Engineer: The target is tRNA (guanine-N(7)-)-methyltransferase from Vanderwaltozyma polyspora: MDLRNPNRDPNSRRVLYRTNKEENRKELKHVKIDESTLAQEGKKLDLPKKRFYRQRAHSNPFSDHQLDYPTSPDDMNWSKLFPHYYDSTTGKMTKDVTIADIGCGFGGLLIDLSPAFPEDLILGMEIRVQVTNYVEDRIIALRTNHAKDYQYQNINVIRGNAMKFLPNFFQRAQLSKMFFCFPDPHFKQRKHKARIITNTLLSEYAYVLKDNGVIYTITDVEDLHNWMVKHLEEHPLFERYDKEWEDNDKCVQIMRNATEEGKKVERKKGDKFVACFRRLPNPAIV

The starting design is a 63-residue minibinder: MLPIEFLKRMEIILWTAKNKLQKYIEKNGSGNKKARKLLDSLEELRFIFFIERWKYELKEEKK

The predicted pose of the binder on its target:
């Protein structure tokens, strides 16, 4: 017997697991899932296991540049992401995305927001392929297992670098809420232009946010928190909510512990720095 | 006066050029200061057209 059996390689097991899930995704990711889907299958789907989706460090810095981004929001096929909200008789969506989770990671916030905002469509954006695949598989399983009452139909994820392309996805004033949970801190000064909160990017975020829409930020890195607050306070279209508002807001309560990063910080009893900003009405433009 | 269709088209052109230059910089490393300066200039131009389009849209809304 060859003791070098490839089935003993942990990476081979991860690839086989993901390949099986990929075939399931191909079948189900764009299909309206209802109670008849359960009857045909006869079984509930298992939730995905994160350990099979951890992406190893690879030297492929161009993976996000292979994505076909829309040139405008009209180029998006939203019915594939939210098929329950597509009306085939009119050929139109019955709802638009109103909440965006930027850098959604493993999708914990999406899962928790879904029942809290059942009338909103909520889109996560994540650049890492294996992490995005995990979220897709989790949503498919949740939709299938709760097909009777159509739970989790209002959330989905796409793979993309959302920080540079938001006006390509969303119309002016379309979003009511944007979440930036534990973004990459980019500590080196020459890397600060790659931070997801900059003056130029804030203008694009203000464009897609409605009047009185909210930007939510949370991080365990105080330097990044101070950077985000400074830029948002300096931007003329944003005004910070005070501590009392934060303490009473449903989304702040959800986001503190919804993500993997937030749960890790909580287990270590570390600090979480929150800031929330209101999108102010547009000033007069001459 | 710049029509809104022209502004949208210029944003797409500059966005595409920016993304191509960004891909070049990422593939060839961060050592080329000229390429990074050109990337900054492309983003500045794209942002100017974005702001002009936004101004146009707001004027149309007030009518």
């Amino acid at each position: 017997m060859d003791l070098r059996n490839p089935n003993r390689d942990p990476n081979s097991r991860r690839v086989l697991y993901r390949t099986n899930k990929e075939e399931n995704r191909k079948e189900l990711k764009h299909v309206k899932i209802d109670e008849s889907t359960l009857a045909q299958e006869g079984k509930k789907l298992d939730l995905p296991k994160k350990r099979f989706y951890r992406q190893r460090a690879h030297s492929n810095p161009f993976s996000d540049h292979q994505l076909d981004y829309p040139t405008s929001p009209d180029d998006m096929n939203w019915s594939k992401l939210f098929p329950h909200y597509y009306d085939s008789t009119t050929g139109k969506m019955t709802k638009d995305v109103t909440i965006a989770d930027i850098g959604c990671g493993f999708g914990g916030l999406l899962i928790d927001l879904s029942p809290a905002f059942p009338e909103d469509l909520i889109l996560g954006m994540e650049i890492r392929v294996q992490v995005t695949n995990y979220v897709e598989d989790r949503i498919i399983a949740l939709r299938t297992n709760h097909a009777k009452d159509y739970q989790y139909q209002n959330i989905n994820v796409i793979r993309g670098n959302a920080m540079k392309f938001l006006p390509n996805f969303f119309q002016r004033a379309q979003l009511s809420k944007m979440f930036f949970c534990f973004p990459d801190p980019h500590f080196k000064q020459r890397k600060h232009k790659a931070r997801i909160i900059t003056n130029t990017l804030l203008s694009e975020y203000a464009y897609v946010l409605k009047d009185n829409g909210v930007i939510y930020t949370i991080t365990d890195v105080e330097d990044l928190h101070n950077w985000m607050v400074k830029h948002l306070e300096e931007h003329p279209l944003f005004e910070r909510y005070d501590k009392e508002w934060e303490d009473n807001d449903k989304c702040v309560q959800i986001m503190r512990n919804a993500t993997e990063e937030g749960k890790k910080v909580e287990r270590k009893k570390g600090d979480k720095f929150v800031a929330c900003f209101r999108r102010l009405p547009n000033p007069a433009i001459v | 006066m710049l029509p809104i269709e022209f502004l949208k088209r210029m944003e797409i052109i500059l966005w595409t050029a920016k993304n191509k230059l960004q891909k070049y910089i990422e593939k060839n490393g961060s050592g080329n200061k000229k390429a990074r300066k050109l990337l900054d200039s492309l983003e500045e131009l794209r942002f100017i057209f974005f702001i002009e389009r936004w101004k146009y849209e707001l004027k149309e809304e007030k009518k």

Where does it sit?

Analyst: Binder helix 1 lies against the target's F62, H65, Y69, T71 and F165. Helix 2 follows the target helix bearing T200, E204 and Y207, and reaches loop residues R172 and I285. All structures and binding effects here are model predictions, not experimental findings.

Engineer: The starting design is our reference. What does the substitution F50L, in helix 2, do?

Analyst: Predicted affinity decreases sharply. Binder F50 rests against the target's E204 and Y207, and with leucine the model cannot place the binder reliably. The broad aromatic ring probably covers a surface that leucine cannot.

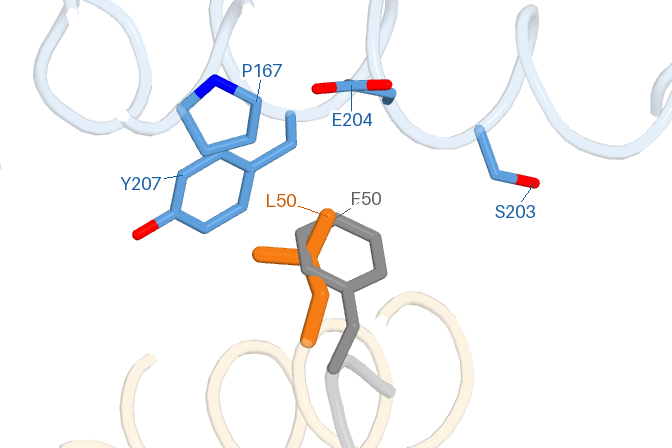
F50L beside target P167, S203, E204 and Y207, with the old side chain gray, the new one orange and target residues blue. Dashes in these pictures mark polar contacts in a single prediction; the text counts only contacts that most of the models share.

Engineer: What about E57D, farther along that helix?

Analyst: It is expected to reduce affinity. Binder E57 forms a salt bridge with target R172, and both packs against and hydrogen-bonds to target Y207. Aspartate keeps only the hydrogen bond, suggesting that the charge needs glutamate's reach.

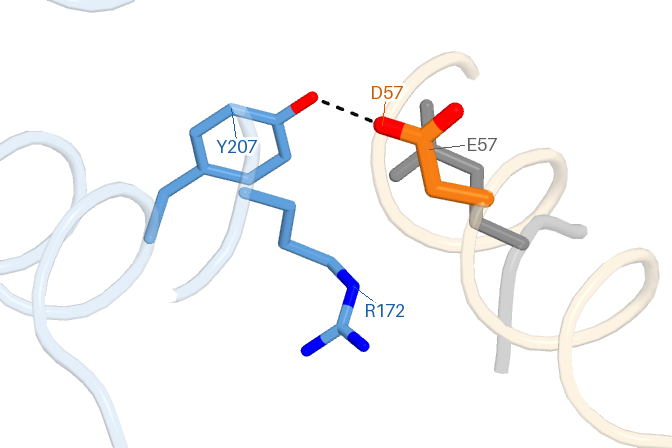
E57D with target R172 and Y207.

Engineer: And R46W with K59G, both in helix 2?

Analyst: That pair is computed to be strongly unfavorable. Binder R46 pairs with target E204, while K59 has no lasting contact, and the variant has no dependable pose. Tryptophan's bulk or glycine's tendency to loosen helices could be responsible.

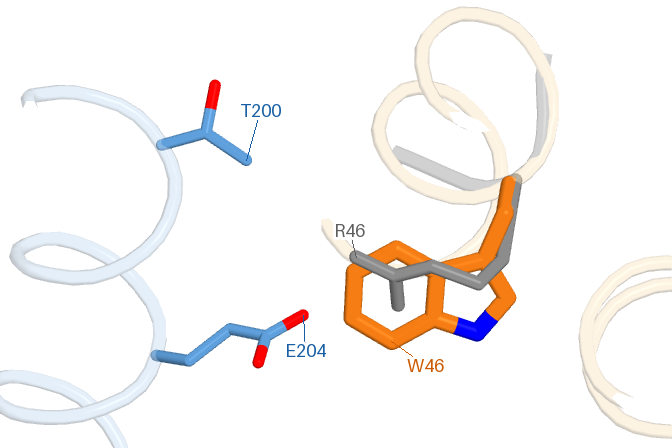
R46W overlaid on the reference pose, near target T200 and E204.

Engineer: How does E57V fare?

Analyst: The design is far less likely to bind, by the model, and finds no convincing placement. Valine can supply neither the salt bridge to target R172 nor the hydrogen bond to Y207, which may explain why it does worse than aspartate.

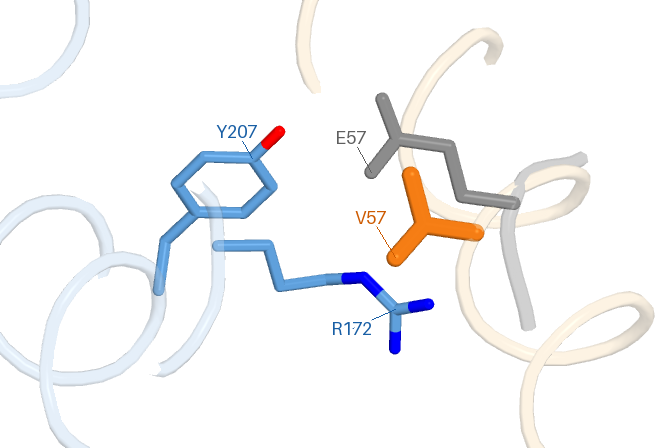
E57V overlaid on the reference pose, with target R172 and Y207.

Engineer: What happens with K55A in helix 2?

Analyst: Predicted affinity increases, and this becomes the reference. The lysine has no steady partner, and alanine only grazes target I285. Elsewhere, binder W15 gains a hydrogen bond to the backbone of target K164, and binder R46 and F50 settle against target F165. Helix-favoring alanine may improve the overall seating.

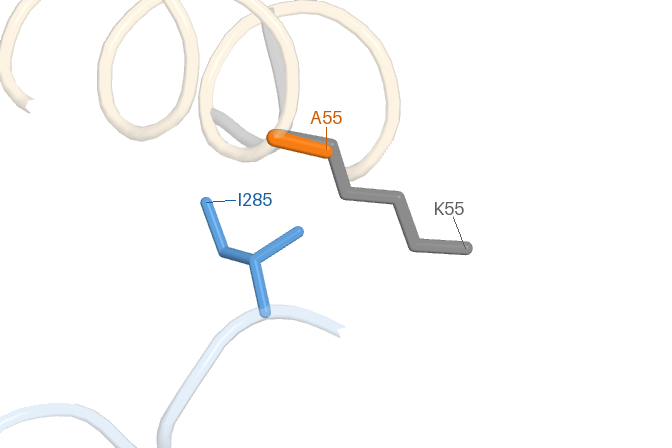
K55A near target I285.

Engineer: And K62Q, near the binder's C-terminus?

Analyst: It is predicted to boost binding and is carried forward. Lysine already leans on target I285. Glutamine keeps that contact and adds a hydrogen bond to the same residue's backbone, plausibly securing the end of helix 2.

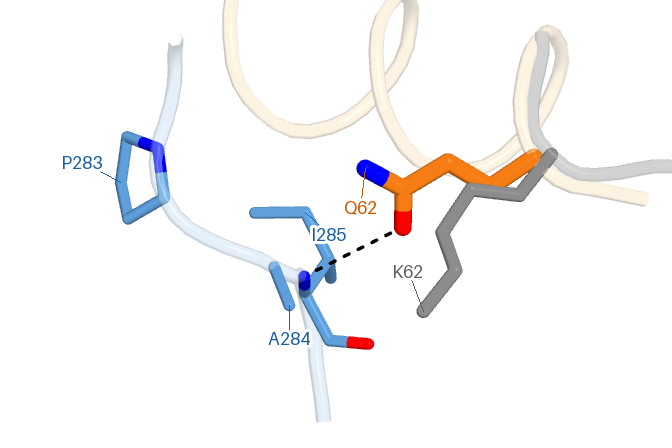
K62Q with target P283, A284 and I285.

Engineer: What do the nearby L58V and K59R do together?

Analyst: Predicted affinity is essentially unchanged, so the reference stays. Valine meets target N282 and I285 as leucine does, and arginine preserves lysine's contact with I285. Binder Q62 adds a hydrogen bond to the backbone of target P283, without evident net benefit.

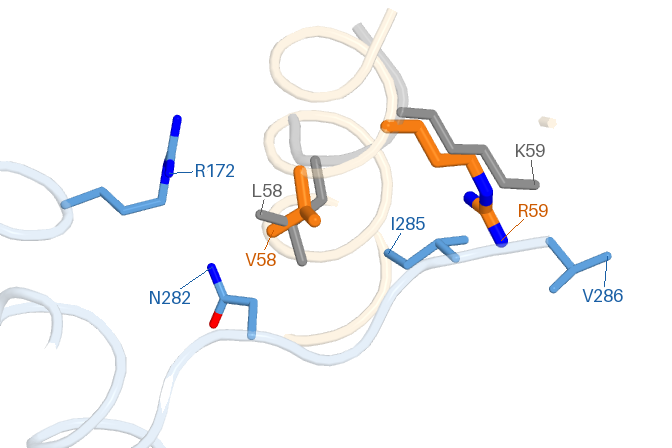
L58V and K59R with target R172, N282, I285 and V286.

Engineer: How about F50V with L58H?

Analyst: They are expected to reduce affinity greatly. In the reference, binder F50 nestles among target F165, P167, E204 and Y207, and binder L58 touches target N282 and I285. The variant yields no trustworthy pose. Losing the ring fits the F50L result, though the more polar histidine may contribute.

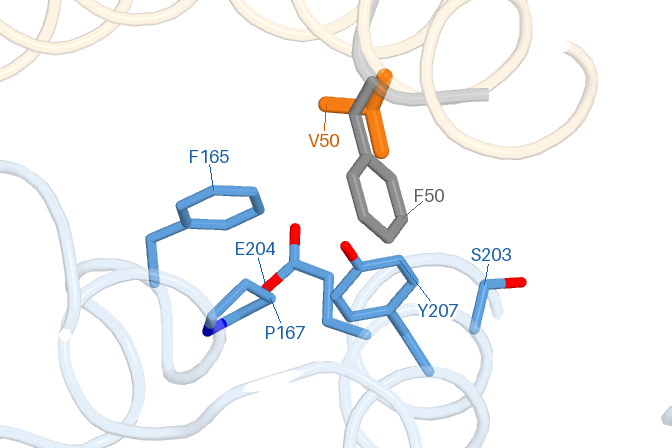
F50V overlaid on the reference pose, among target F165, P167, S203, E204 and Y207.

Engineer: The next round combines E26F in helix 1 with R46H. What follows?

Analyst: The combination is computed to be favorable, and both enter the reference. Binder position 26 trades its hydrogen bond and packing with target H65 for contact with the aromatic target F62. Histidine at 46 stays against target F165 but gives up the salt bridge to E204. That bridge appears dispensable here, although neither substitution can be credited alone.

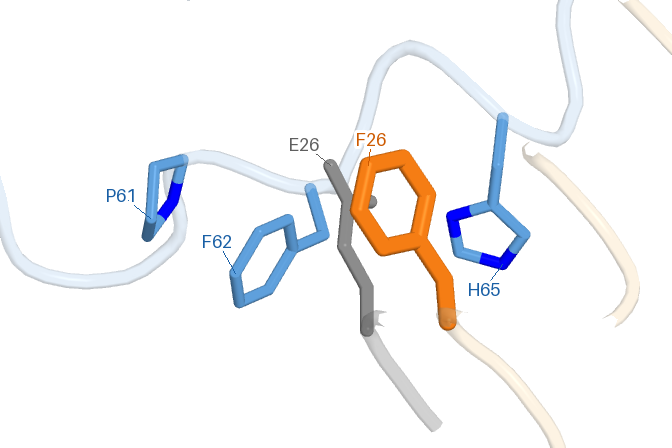
E26F with target P61, F62 and H65.

Engineer: What about K20E in helix 1 with R53K in helix 2?

Analyst: Predicted affinity decreases steeply. Binder position 20 has no persistent contact either way. Binder R53 hydrogen-bonds to target Y207, which lysine merely brushes, and binder H46 and F50 lose contact with target F165. The loss of arginine's longer, forked side chain is the likelier cause, but it is not isolated.

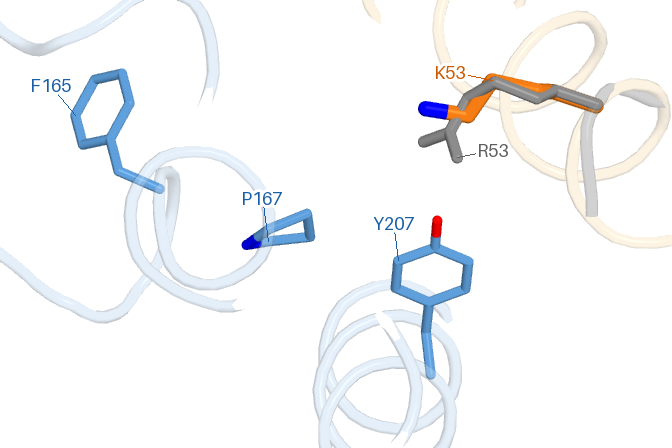
R53K with target F165, P167 and Y207.

Engineer: And Q22L in helix 1 together with F50L?

Analyst: These are predicted to diminish binding severely, leaving no reliable pose. Leucine cannot reproduce the hydrogen bond from binder Q22 to target K164, and the earlier round suggests that removing the F50 ring could suffice by itself.

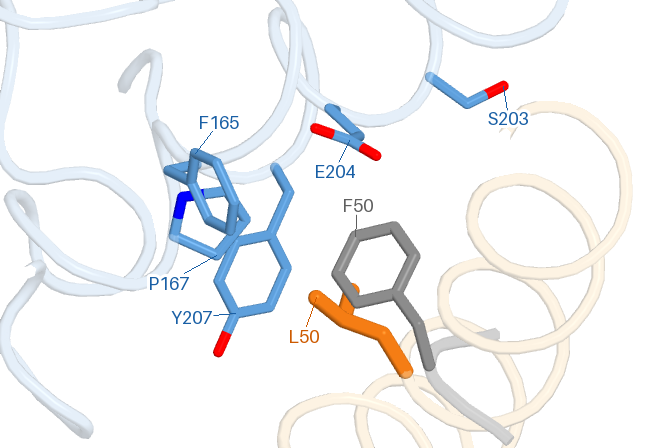
F50L among target F165, P167, S203, E204 and Y207.

Engineer: What does W15M in helix 1 do alongside L58V?

Analyst: The model finds this design less likely to bind. Methionine retains tryptophan's packing with target Y69, T71 and F165 and adds N168, but loses the hydrogen bond to the K164 backbone. Binder N19 and Q22 also release target K164, though N19 and I12 gain other contacts. Since valine again preserves the contacts at 58, I suspect the loss of tryptophan and its ring NH.

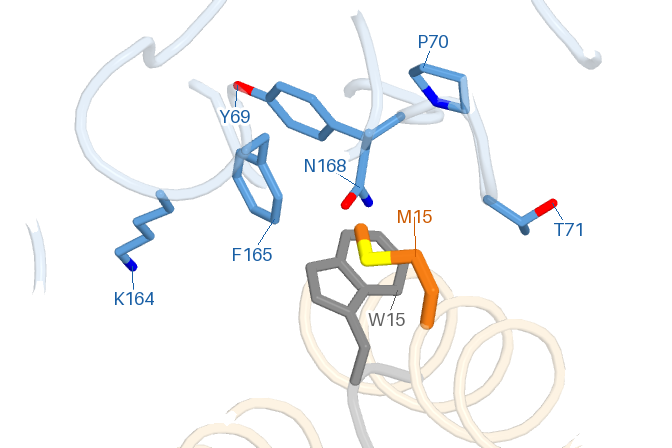
W15M with target Y69, P70, T71, K164, F165 and N168.

Engineer: And its neighbor, T16K?

Analyst: The computed effect is neutral, so it is not kept. Threonine makes no sustained contact, and lysine only skims target T71, consistent with a position at the interface's edge.

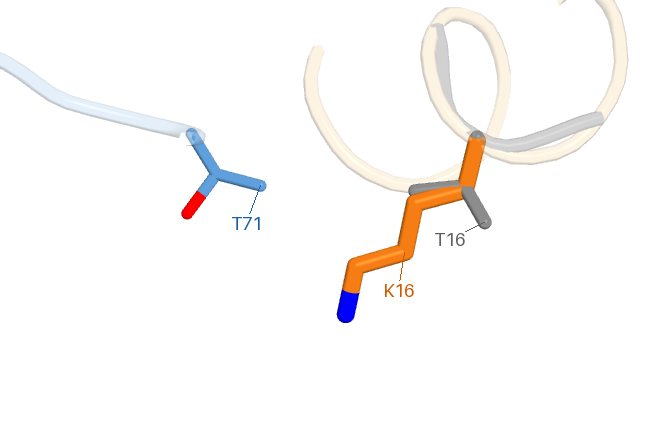
T16K near target T71.

Engineer: What does E57D do in the current reference?

Analyst: Predicted affinity decreases by a wide margin. Aspartate scarcely reaches target R172, losing the salt bridge and, this time, the hydrogen bond to Y207. Binder W15 and N19 also lose their hydrogen bonds to target K164, and binder H46 leaves target F165. These wider losses may explain the larger penalty.

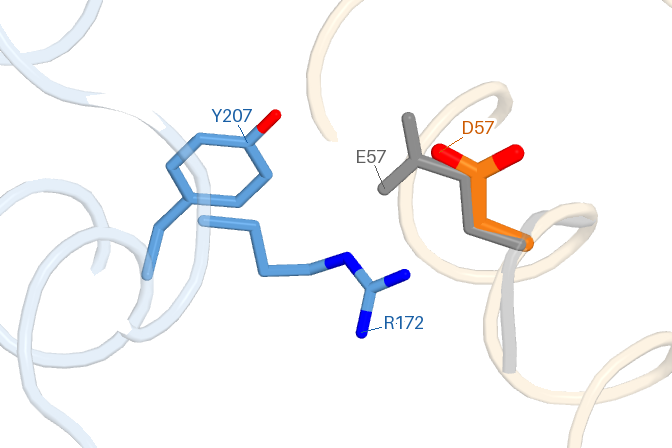
E57D beside target R172 and Y207.

Engineer: Which design is best overall?

Analyst: The one carrying E26F, R46H, K55A and K62Q, with a confidently modelled interface and predicted affinity far above the start: MLPIEFLKRMEIILWTAKNKLQKYIFKNGSGNKKARKLLDSLEELHFIFFIERWAYELKEEQK

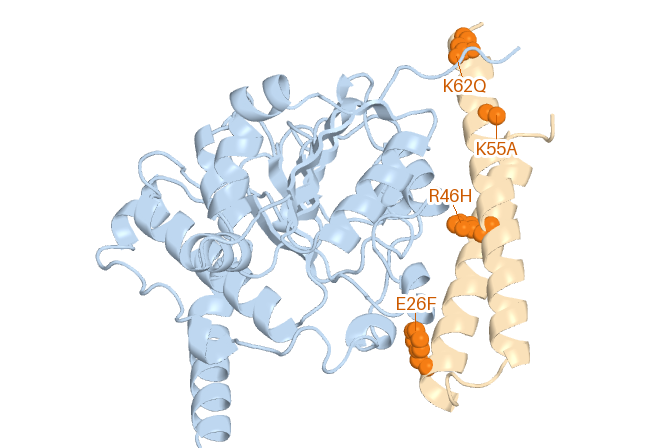
The final complex, with the target pale blue, the binder pale orange and the side chains changed from the start as orange spheres.

Engineer: What does this target want from a binder?

Analyst: The predictions favor surrounding target Y207 with an aromatic ring at binder position 50, a hydrogen-bonding arginine at 53, and a glutamate at 57 long enough to pair with target R172. On helix 1, they favor tryptophan at 15, which combines packing with a hydrogen bond. The evidence for 15 and 53 comes from paired substitutions. Binder F47 and W54 add hydrophobic packing, and D40 and E61 add salt bridges, but their importance is untested.

Around that core, the model prefers alanine at 55, glutamine at 62, and phenylalanine at 26 together with histidine at 46. It tolerates lysine at 16 and the conservative pair L58V and K59R. By these predictions, avoid smaller aliphatic residues at 50 and shorter side chains at 57, and be wary of tryptophan at 46 combined with glycine at 59.